Our target is a lipoyl-binding domain-containing protein from Archaea, possibly just one domain of it, with this sequence: MQIEEFEFPEDRYYLKNHAWLKQSNDSIQVGITSLGESLSKGIVHIDLPDPGDVIEAGDILIAYETIKAVSQITLPFNSIVAEVNEILWETPNKINENSYETWIVSVKGEPSHYMKVDEACTYYKELIKKERNRYTQ

We start from a minibinder of 83 residues: SPEDYLTVEERAENLKARLRRAFEDDEEVSIEVVPKDGKIVIRLRSKRVDLEVSVDESKPYKEIVRAAFKLARKFVAKERRLQ

Co-folded model of the target and the binder:
Amino acid sequence: MQIEEFEFPEDRYYLKNHAWLKQSNDSIQVGITSLGESLSKGIVHIDLPDPGDVIEAGDILIAYETIKAVSQITLPFNSIVAEVNEILWETPNKINENSYETWIVSVKGEPSHYMKVDEACTYYKELIKKERNRYTQ
Amino acid sequence: SPEDYLTVEERAENLKARLRRAFEDDEEVSIEVVPKDGKIVIRLRSKRVDLEVSVDESKPYKEIVRAAFKLARKFVAKERRLQ
Repeated sequence: MQIEEFEFPEDRYYLKNHAWLKQSNDSIQVGITSLGESLSKGIVHIDLPDPGDVIEAGDILIAYETIKAVSQITLPFNSIVAEVNEILWETPNKINENSYETWIVSVKGEPSHYMKVDEACTYYKELIKKERNRYTQ
Repeated sequence: SPEDYLTVEERAENLKARLRRAFEDDEEVSIEVVPKDGKIVIRLRSKRVDLEVSVDESKPYKEIVRAAFKLARKFVAKERRLQ
């Protein structure tokens, strides 16, 4: 499903913080949407948790830094970190190149408070409208 | 990495600025990043939480940054639990 130039794949779920969640075997992969990475151009550092870390709902799971700001991803449910994508430690800009192909962490937990693609598109369409962001000049 | 050519003092200043951005100028959070005795000492304080880590100054700057952001994550989690 697509809004403006931003695609929202139908094979995963979405959070209100620009995260996507995709079930993969016994774990949930977490990444950043194409809209989210477009707002975070030039990621210079990403903070990754350690495998086995217990992350309570609302705690920072991922932090990523641009020259201007630091953004966070939190989950609305409790989780345990299963794996981290270690290549992002050295080359975090891979998120900007292939955001839906570049999972950041995987977690084990019972997902809740997520949006399916149609709800996500409604939410993010309203968000873009409020910000009046134009990605073309 | 170009950042590996920074002096220890420049690393401390740069790291403090990056941590300040992570807390968005929250005046209730005190951030100290100080070179001392061959280490970079990073301390985050509020009324409720006081956390510190020391990292060998000879480590690659990326590793020092990672340690600092790990400390910040622990700080935020602990602050949140104590509210």

The structures and the changes in binding all come from a computational model that judges predicted interfaces, and none is measured.

Let's see how the binder sits. From its first helix, Arg18 and Arg21 form salt bridges with target Glu65, and Ala22 rests against target Val70. Along its second helix, Lys62, Lys70 and Arg73 pair with the target's Glu90, Asp50 and Asp47, respectively, while Arg80 and Arg81 reach the target loop running from Glu56 to Asp59. In between, binder Val65 and Phe69 lie against target His45, Arg66 against target Trp89, and Val76 against target Ile60.

Each design makes one substitution in the best binder so far, which we'll call the baseline.

## Design 1: Arg21His

Arg21His makes the binder much less likely to bind, by the model. Besides pairing with target Glu65, the arginine hydrogen-bonds to the backbone of target Ile67 and leans on the neighboring Lys68. Histidine is shorter and mostly neutral, so it probably cannot do the same, and the variant has no reliable placement.

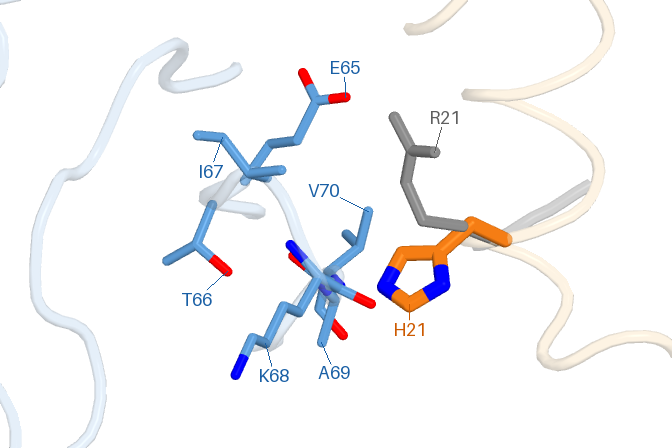
Arg21His is laid onto the baseline's pose, with the old side chain gray, the new one orange, and target residues Glu65 through Val70 blue. Dashes in these pictures mark polar contacts in a single prediction; only those that persist from model to model count as bonds in the text.

## Design 2: Lys70Glu

Lys70Glu is predicted to be very harmful. The lysine forms a salt bridge with target Asp50, and a glutamate would put two negative charges face to face. Repulsion is a reasonable inference, though the new complex is too uncertain to show it.

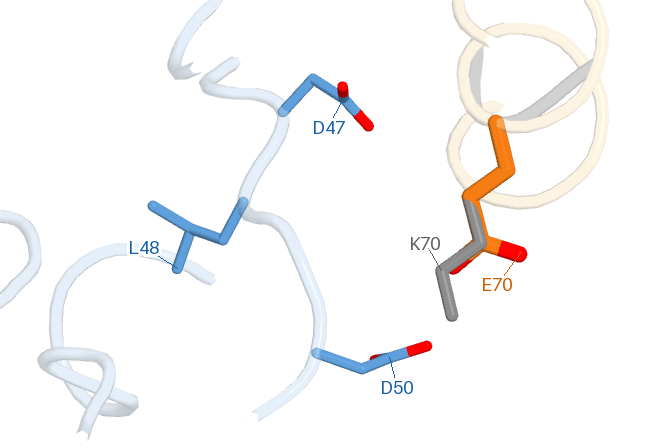
Lys70Glu is overlaid on the baseline's pose beside target Asp47, Leu48 and Asp50.

## Design 3: Arg73Gln

With Arg73Gln, the model finds binding far less likely. The arginine pairs with target Asp47 and lies against target Pro49. Glutamine can still make hydrogen bonds, but it has less reach and no charge, which may be why no dependable arrangement emerges.

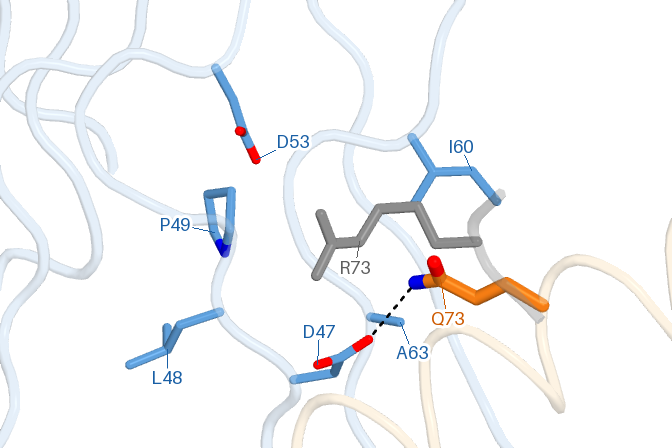
Arg73Gln appears among target residues including Asp47, Pro49, Asp53 and Ile60.

## Design 4: Leu82Ala

Leu82Ala is predicted to be helpful, and this design becomes our baseline. The position lies at the end of the second helix, where neither leucine nor alanine keeps up any contact with the target. Alanine generally suits helices, but the contacts do not explain this gain.

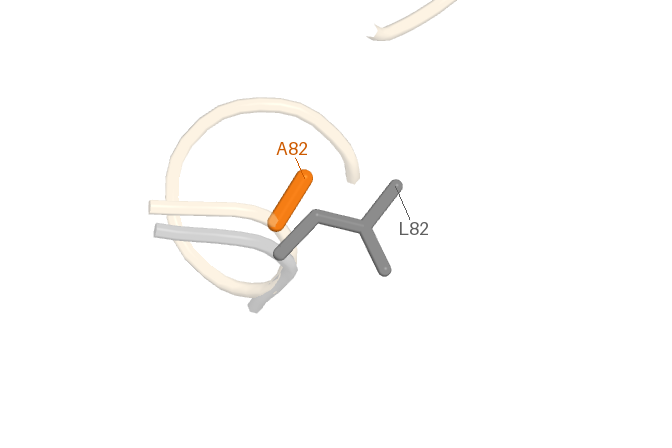
Leu82Ala is shown with no target residue close enough to draw.

## Design 5: Lys62Glu

By the model, Lys62Glu leaves the binder far less likely to bind. The lysine's partner is target Glu90, so the substitution would turn an attractive pair into a repulsive one. That probably accounts for the loss, although the model cannot place the variant with any assurance.

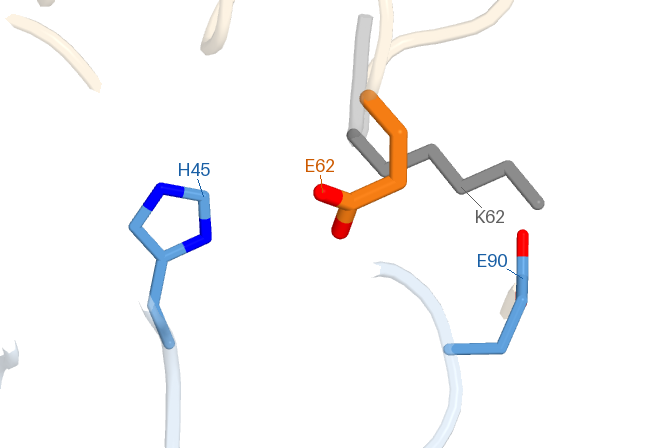
Lys62Glu is shown with target His45 and Glu90.

## Design 6: Arg21Leu

The prediction for Arg21Leu is that it does great harm. In this baseline, the arginine bridges to Glu65, hydrogen-bonds to the Ile67 backbone, and lies along Ile67, Lys68 and Ala69, all on the target. Leucine could supply some nonpolar contact but neither polar interaction. That apparently falls short, and the binder's position becomes uncertain.

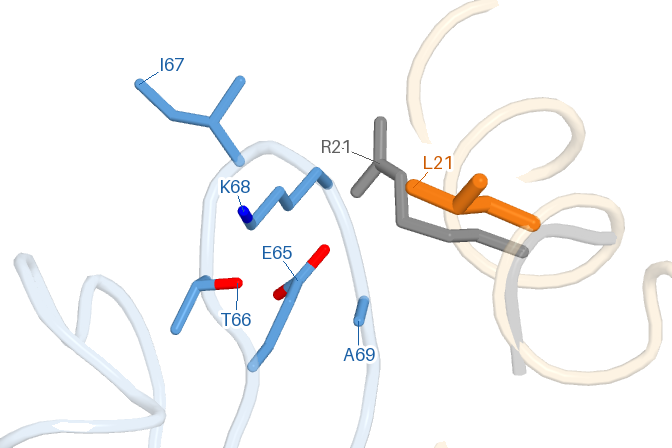
Arg21Leu is superimposed on the baseline's pose next to target Glu65 through Ala69.

## Design 7: Arg73Met

Arg73Met comes out much less likely to bind in the model. Here the arginine has its salt bridge to target Asp47 and also hydrogen-bonds to the target backbone at Asp47, Ile60 and Leu61. Methionine is long and flexible, but uncharged and unable to donate such bonds. No trustworthy complex results, suggesting that filling the space is not enough.

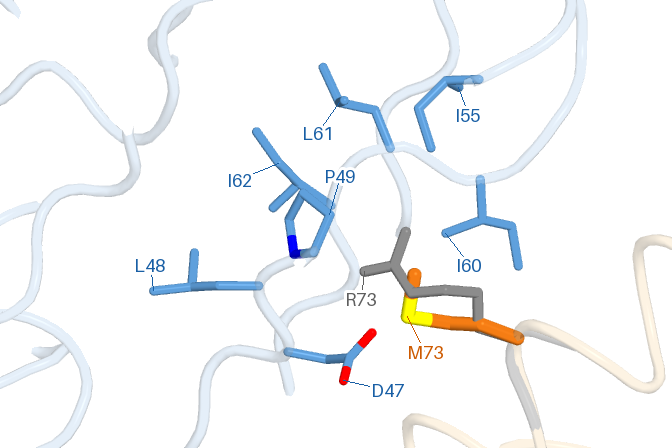
Arg73Met is laid onto the baseline's pose near target Asp47, Pro49, Ile60 and Leu61.

## Design 8: Arg21Ile

Arg21Ile is predicted to be severely harmful. Isoleucine has no charge to offer target Glu65 and no side-chain donor for the backbone of target Ile67, and the model leaves the docking unresolved. Its branching is less suited to a helix, but leucine fares badly too, so the lost polar contacts are the likelier cause.

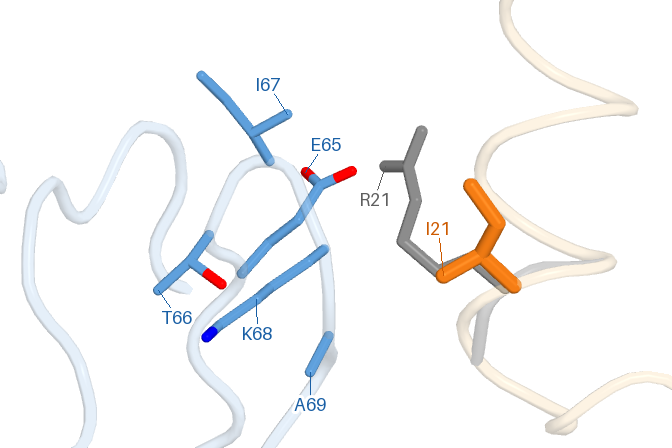
Arg21Ile is overlaid on the baseline's pose alongside target Glu65 through Ala69.

## Design 9: Pro2Ile

Pro2Ile is predicted to be harmless, but it brings no gain, so we keep the proline. This position is in a loop at the binder's amino terminus, and neither side chain engages the target in a lasting way.

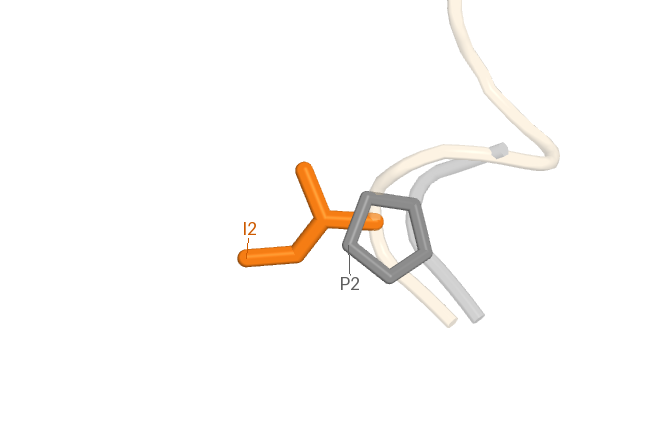
Pro2Ile appears without any target residue near enough to include.

## Design 10: Arg73Glu

Binding becomes far less likely with Arg73Glu, by the model. Glutamate would bring a negative charge toward target Asp47, and it cannot donate arginine's hydrogen bonds to the target backbone. We have no reliable structure to inspect. Since neutral glutamine and methionine are also very costly, losing the arginine seems sufficient even without repulsion.

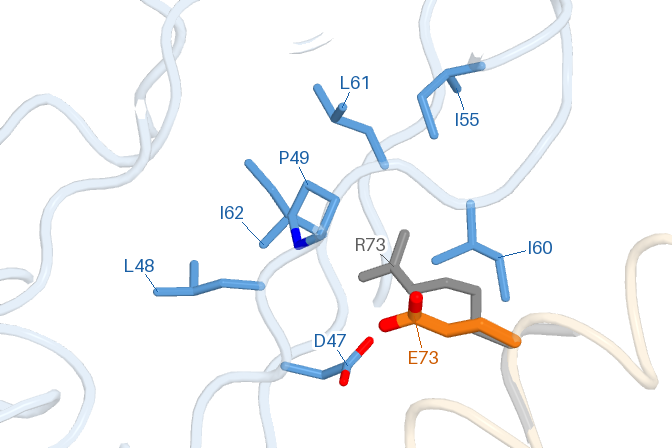
Arg73Glu is set onto the baseline's pose near target Asp47, Pro49, Ile60 and Leu61.

## Design 11: Arg66Met

The model predicts Arg66Met to be very harmful. The arginine lies against target Trp89, with no salt bridge, yet methionine leaves the complex poorly defined. An aromatic ring can attract a positive group through a cation–pi interaction, which may be what is lost. The charge could also help more generally on this acidic surface.

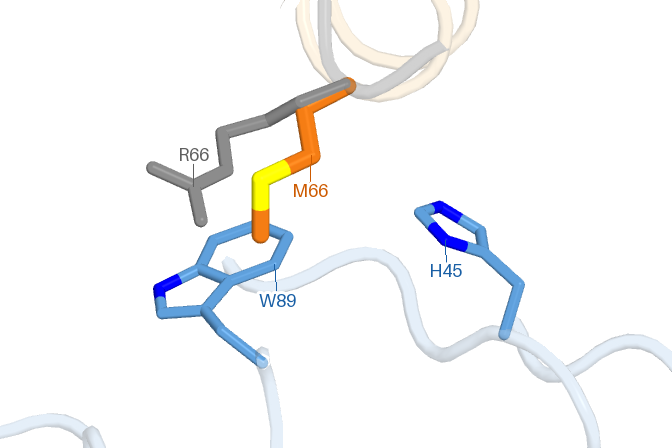
Arg66Met is superimposed on the baseline's pose with target His45 and Trp89.

## Design 12: Arg18Asp

A binder carrying Arg18Asp is much less likely to bind, according to the model. The arginine runs alongside target Glu65 and forms a salt bridge with it. Aspartate is short and negative, so it would presumably lose both the close fit and the attraction, and no convincing arrangement is found.

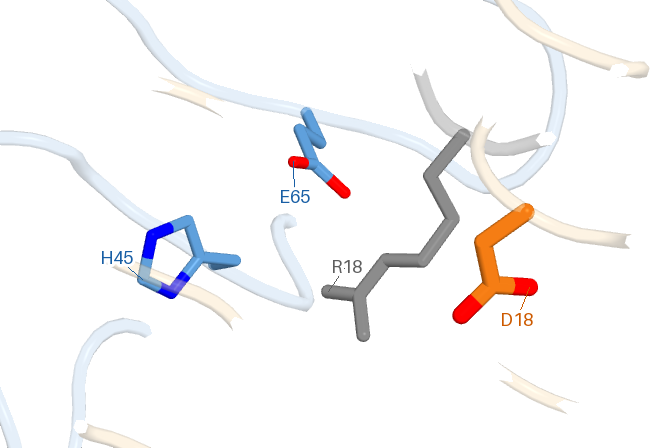
Arg18Asp is shown beside target His45 and Glu65.

## Design 13: Arg80Asn

Arg80Asn is about as likely to bind as the baseline, by the model, and is not carried forward. The arginine hydrogen-bonds to the backbone of target Ala57, rests on target Gly58 and pairs with target Asp59. Asparagine makes do with a hydrogen bond to Asp59.

Elsewhere, binder Arg21 loses touch with target Ala69, binder Phe69 with target His45, and binder Arg73 with the backbone of target Asp47. Even so, the prediction holds up, suggesting that a neutral polar contact can serve at position 80.

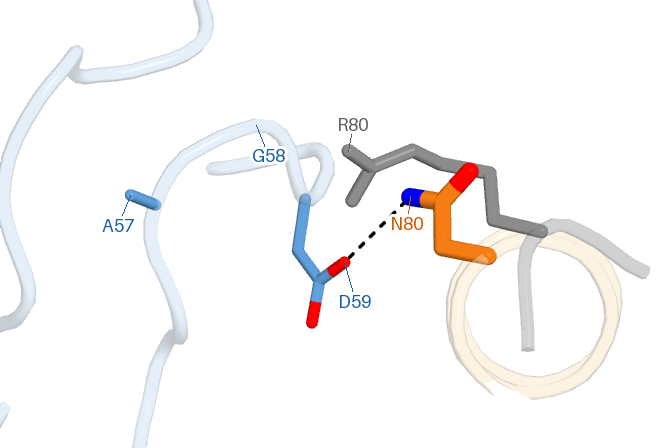
Arg80Asn is shown with target Ala57, Gly58 and Asp59.

## Design 14: Asp26Asn

Asp26Asn is predicted to be neutral, so the baseline stands. Neither residue in this binder loop holds a contact with the target. Binder Arg73 trades its hydrogen bonds to the target backbone at Asp47 and Ile60 for bonding at Leu48, with no evident benefit. Simply removing a negative charge does not seem to help here.

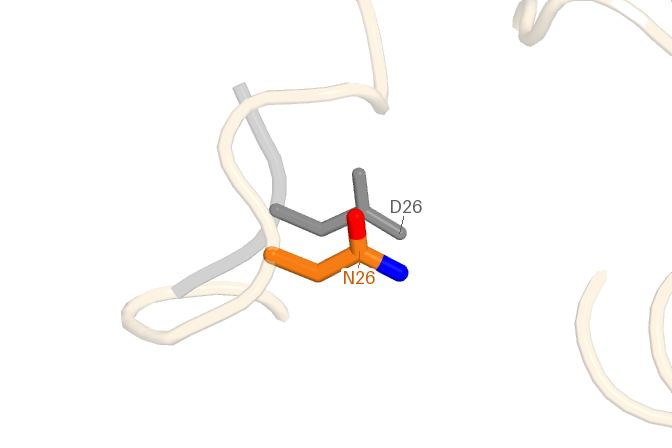
Asp26Asn is shown with no target residue within drawing distance.

## Design 15: Arg21Glu

For Arg21Glu, the predicted harm is large. Glutamate would face target Glu65 with a like charge and have nothing to donate to the backbone of target Ile67, and the model cannot settle on a complex. Histidine, leucine, isoleucine and glutamate all lack arginine's long, positively charged side chain, which is the simplest explanation for their shared result.

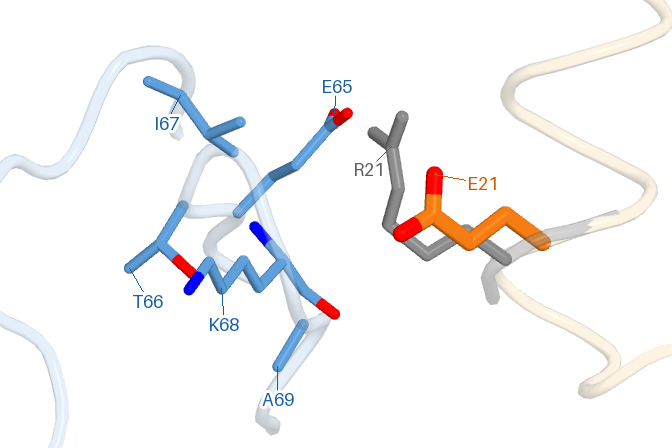
Arg21Glu appears next to target Glu65 through Ala69.

## Design 16: Arg18Val

Arg18Val makes binding far less likely in the model. Valine is small and nonpolar, so it cannot replace the salt bridge to target Glu65, and the binder's placement is left in doubt. Taken with aspartate, this points to a need for reach and positive charge, though both replacements are also poorer helix formers.

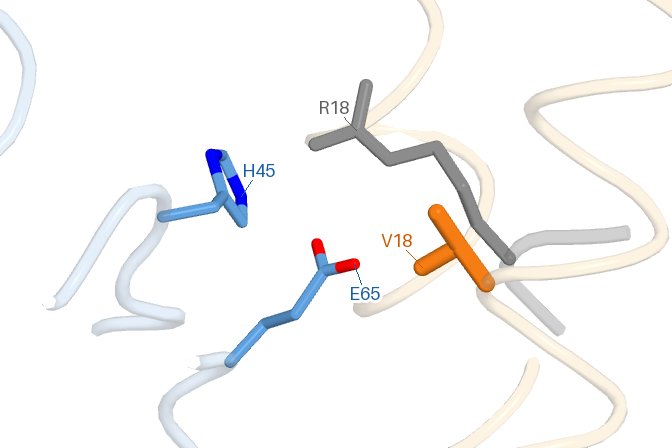
Arg18Val is drawn with target His45 and Glu65.

## Design 17: Val76Ser

With Val76Ser, the binder is more likely to bind, by the model, and the substitution joins Leu82Ala in the baseline. Valine sits against target Ile60, whereas serine only grazes it.

One helical turn away, binder Arg73 gains a salt bridge to target Asp53 and a hydrogen bond to the backbone of target Leu48, while giving up those to the backbone of Asp47 and Ile60. Binder Arg21 also loses contact with target Ala69. The smaller serine may give Arg73 room to settle, but that is tentative, since a similar backbone exchange brings no gain with Asp26Asn.

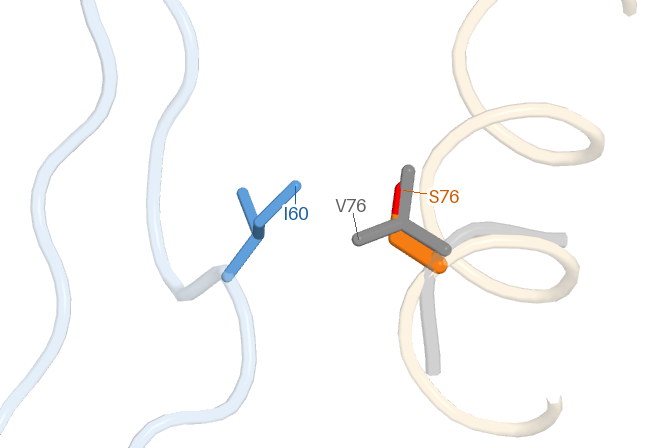
Val76Ser is shown beside target Ile60.

## Design 18: Ala72Arg

Ala72Arg is predicted to help, and we carry it forward. The alanine makes no sustained contact with the target, but the arginine reaches across and hydrogen-bonds to target Gln72, which happens to share its number. That added contact plausibly explains the gain, perhaps assisted by another positive charge near an acidic surface.

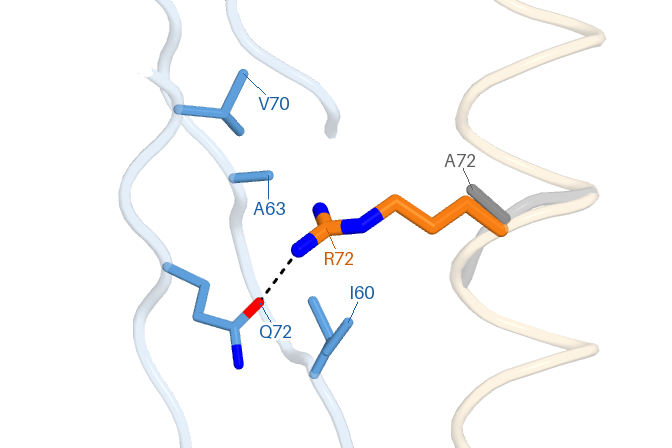
Ala72Arg appears with target Ile60, Ala63, Val70 and Gln72.

## What this target wants

The best design is Leu82Ala + Val76Ser + Ala72Arg, with this sequence: SPEDYLTVEERAENLKARLRRAFEDDEEVSIEVVPKDGKIVIRLRSKRVDLEVSVDESKPYKEIVRAAFKLRRKFSAKERRAQ

By the model, it is far more likely to bind than the starting design, and its interface is predicted with confidence. In this structure, binder Ser76 rests against target Ile60. Binder Arg73 keeps its salt bridge to target Asp47 and its hydrogen bond to the Leu48 backbone, although the bridge to target Asp53 is no longer seen.

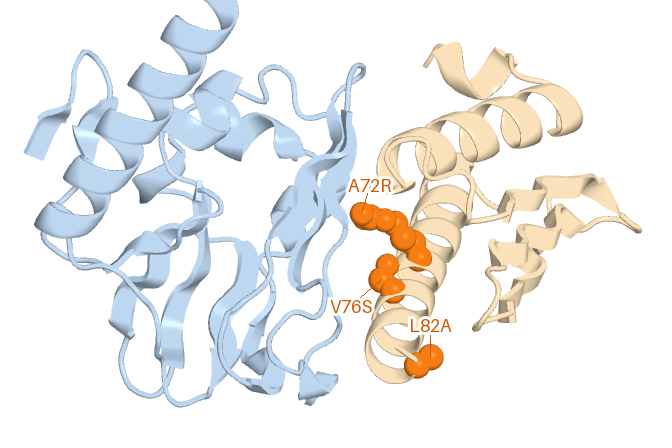
The whole final complex shows the target in pale blue and the binder in pale orange, with side chains that differ from the start as orange spheres.

So what do the predictions favor? Above all, they favor long, positive side chains facing the target's acidic groups: binder Arg18 and Arg21 at Glu65, Lys62 at Glu90, Lys70 at Asp50, and Arg73 at Asp47. Binder Arg66 against target Trp89 belongs with them. Every replacement tried at these positions is predicted to be very harmful. Avoid acidic residues opposite those acids, and don't expect a neutral side chain to stand in for these arginines. The two lysines are tested only by charge reversal, so their tolerance for milder changes is unknown.

Between the charges, binder Ala22, Val65 and Phe69 provide nonpolar contact around target Val70 and His45, and binder Arg81 pairs with target Glu56 and Asp59, though no design tests these positions. Binder position 80 is forgiving enough to accept asparagine, and the loop substitutions at 2 and 26 make little difference.

The predicted gains all lie on the binder's second helix. With the charged contacts in place, the model favors an arginine at 72 that reaches target Gln72, a small serine at 76 beside target Ile60, and, for reasons the contacts do not reveal, an alanine at 82.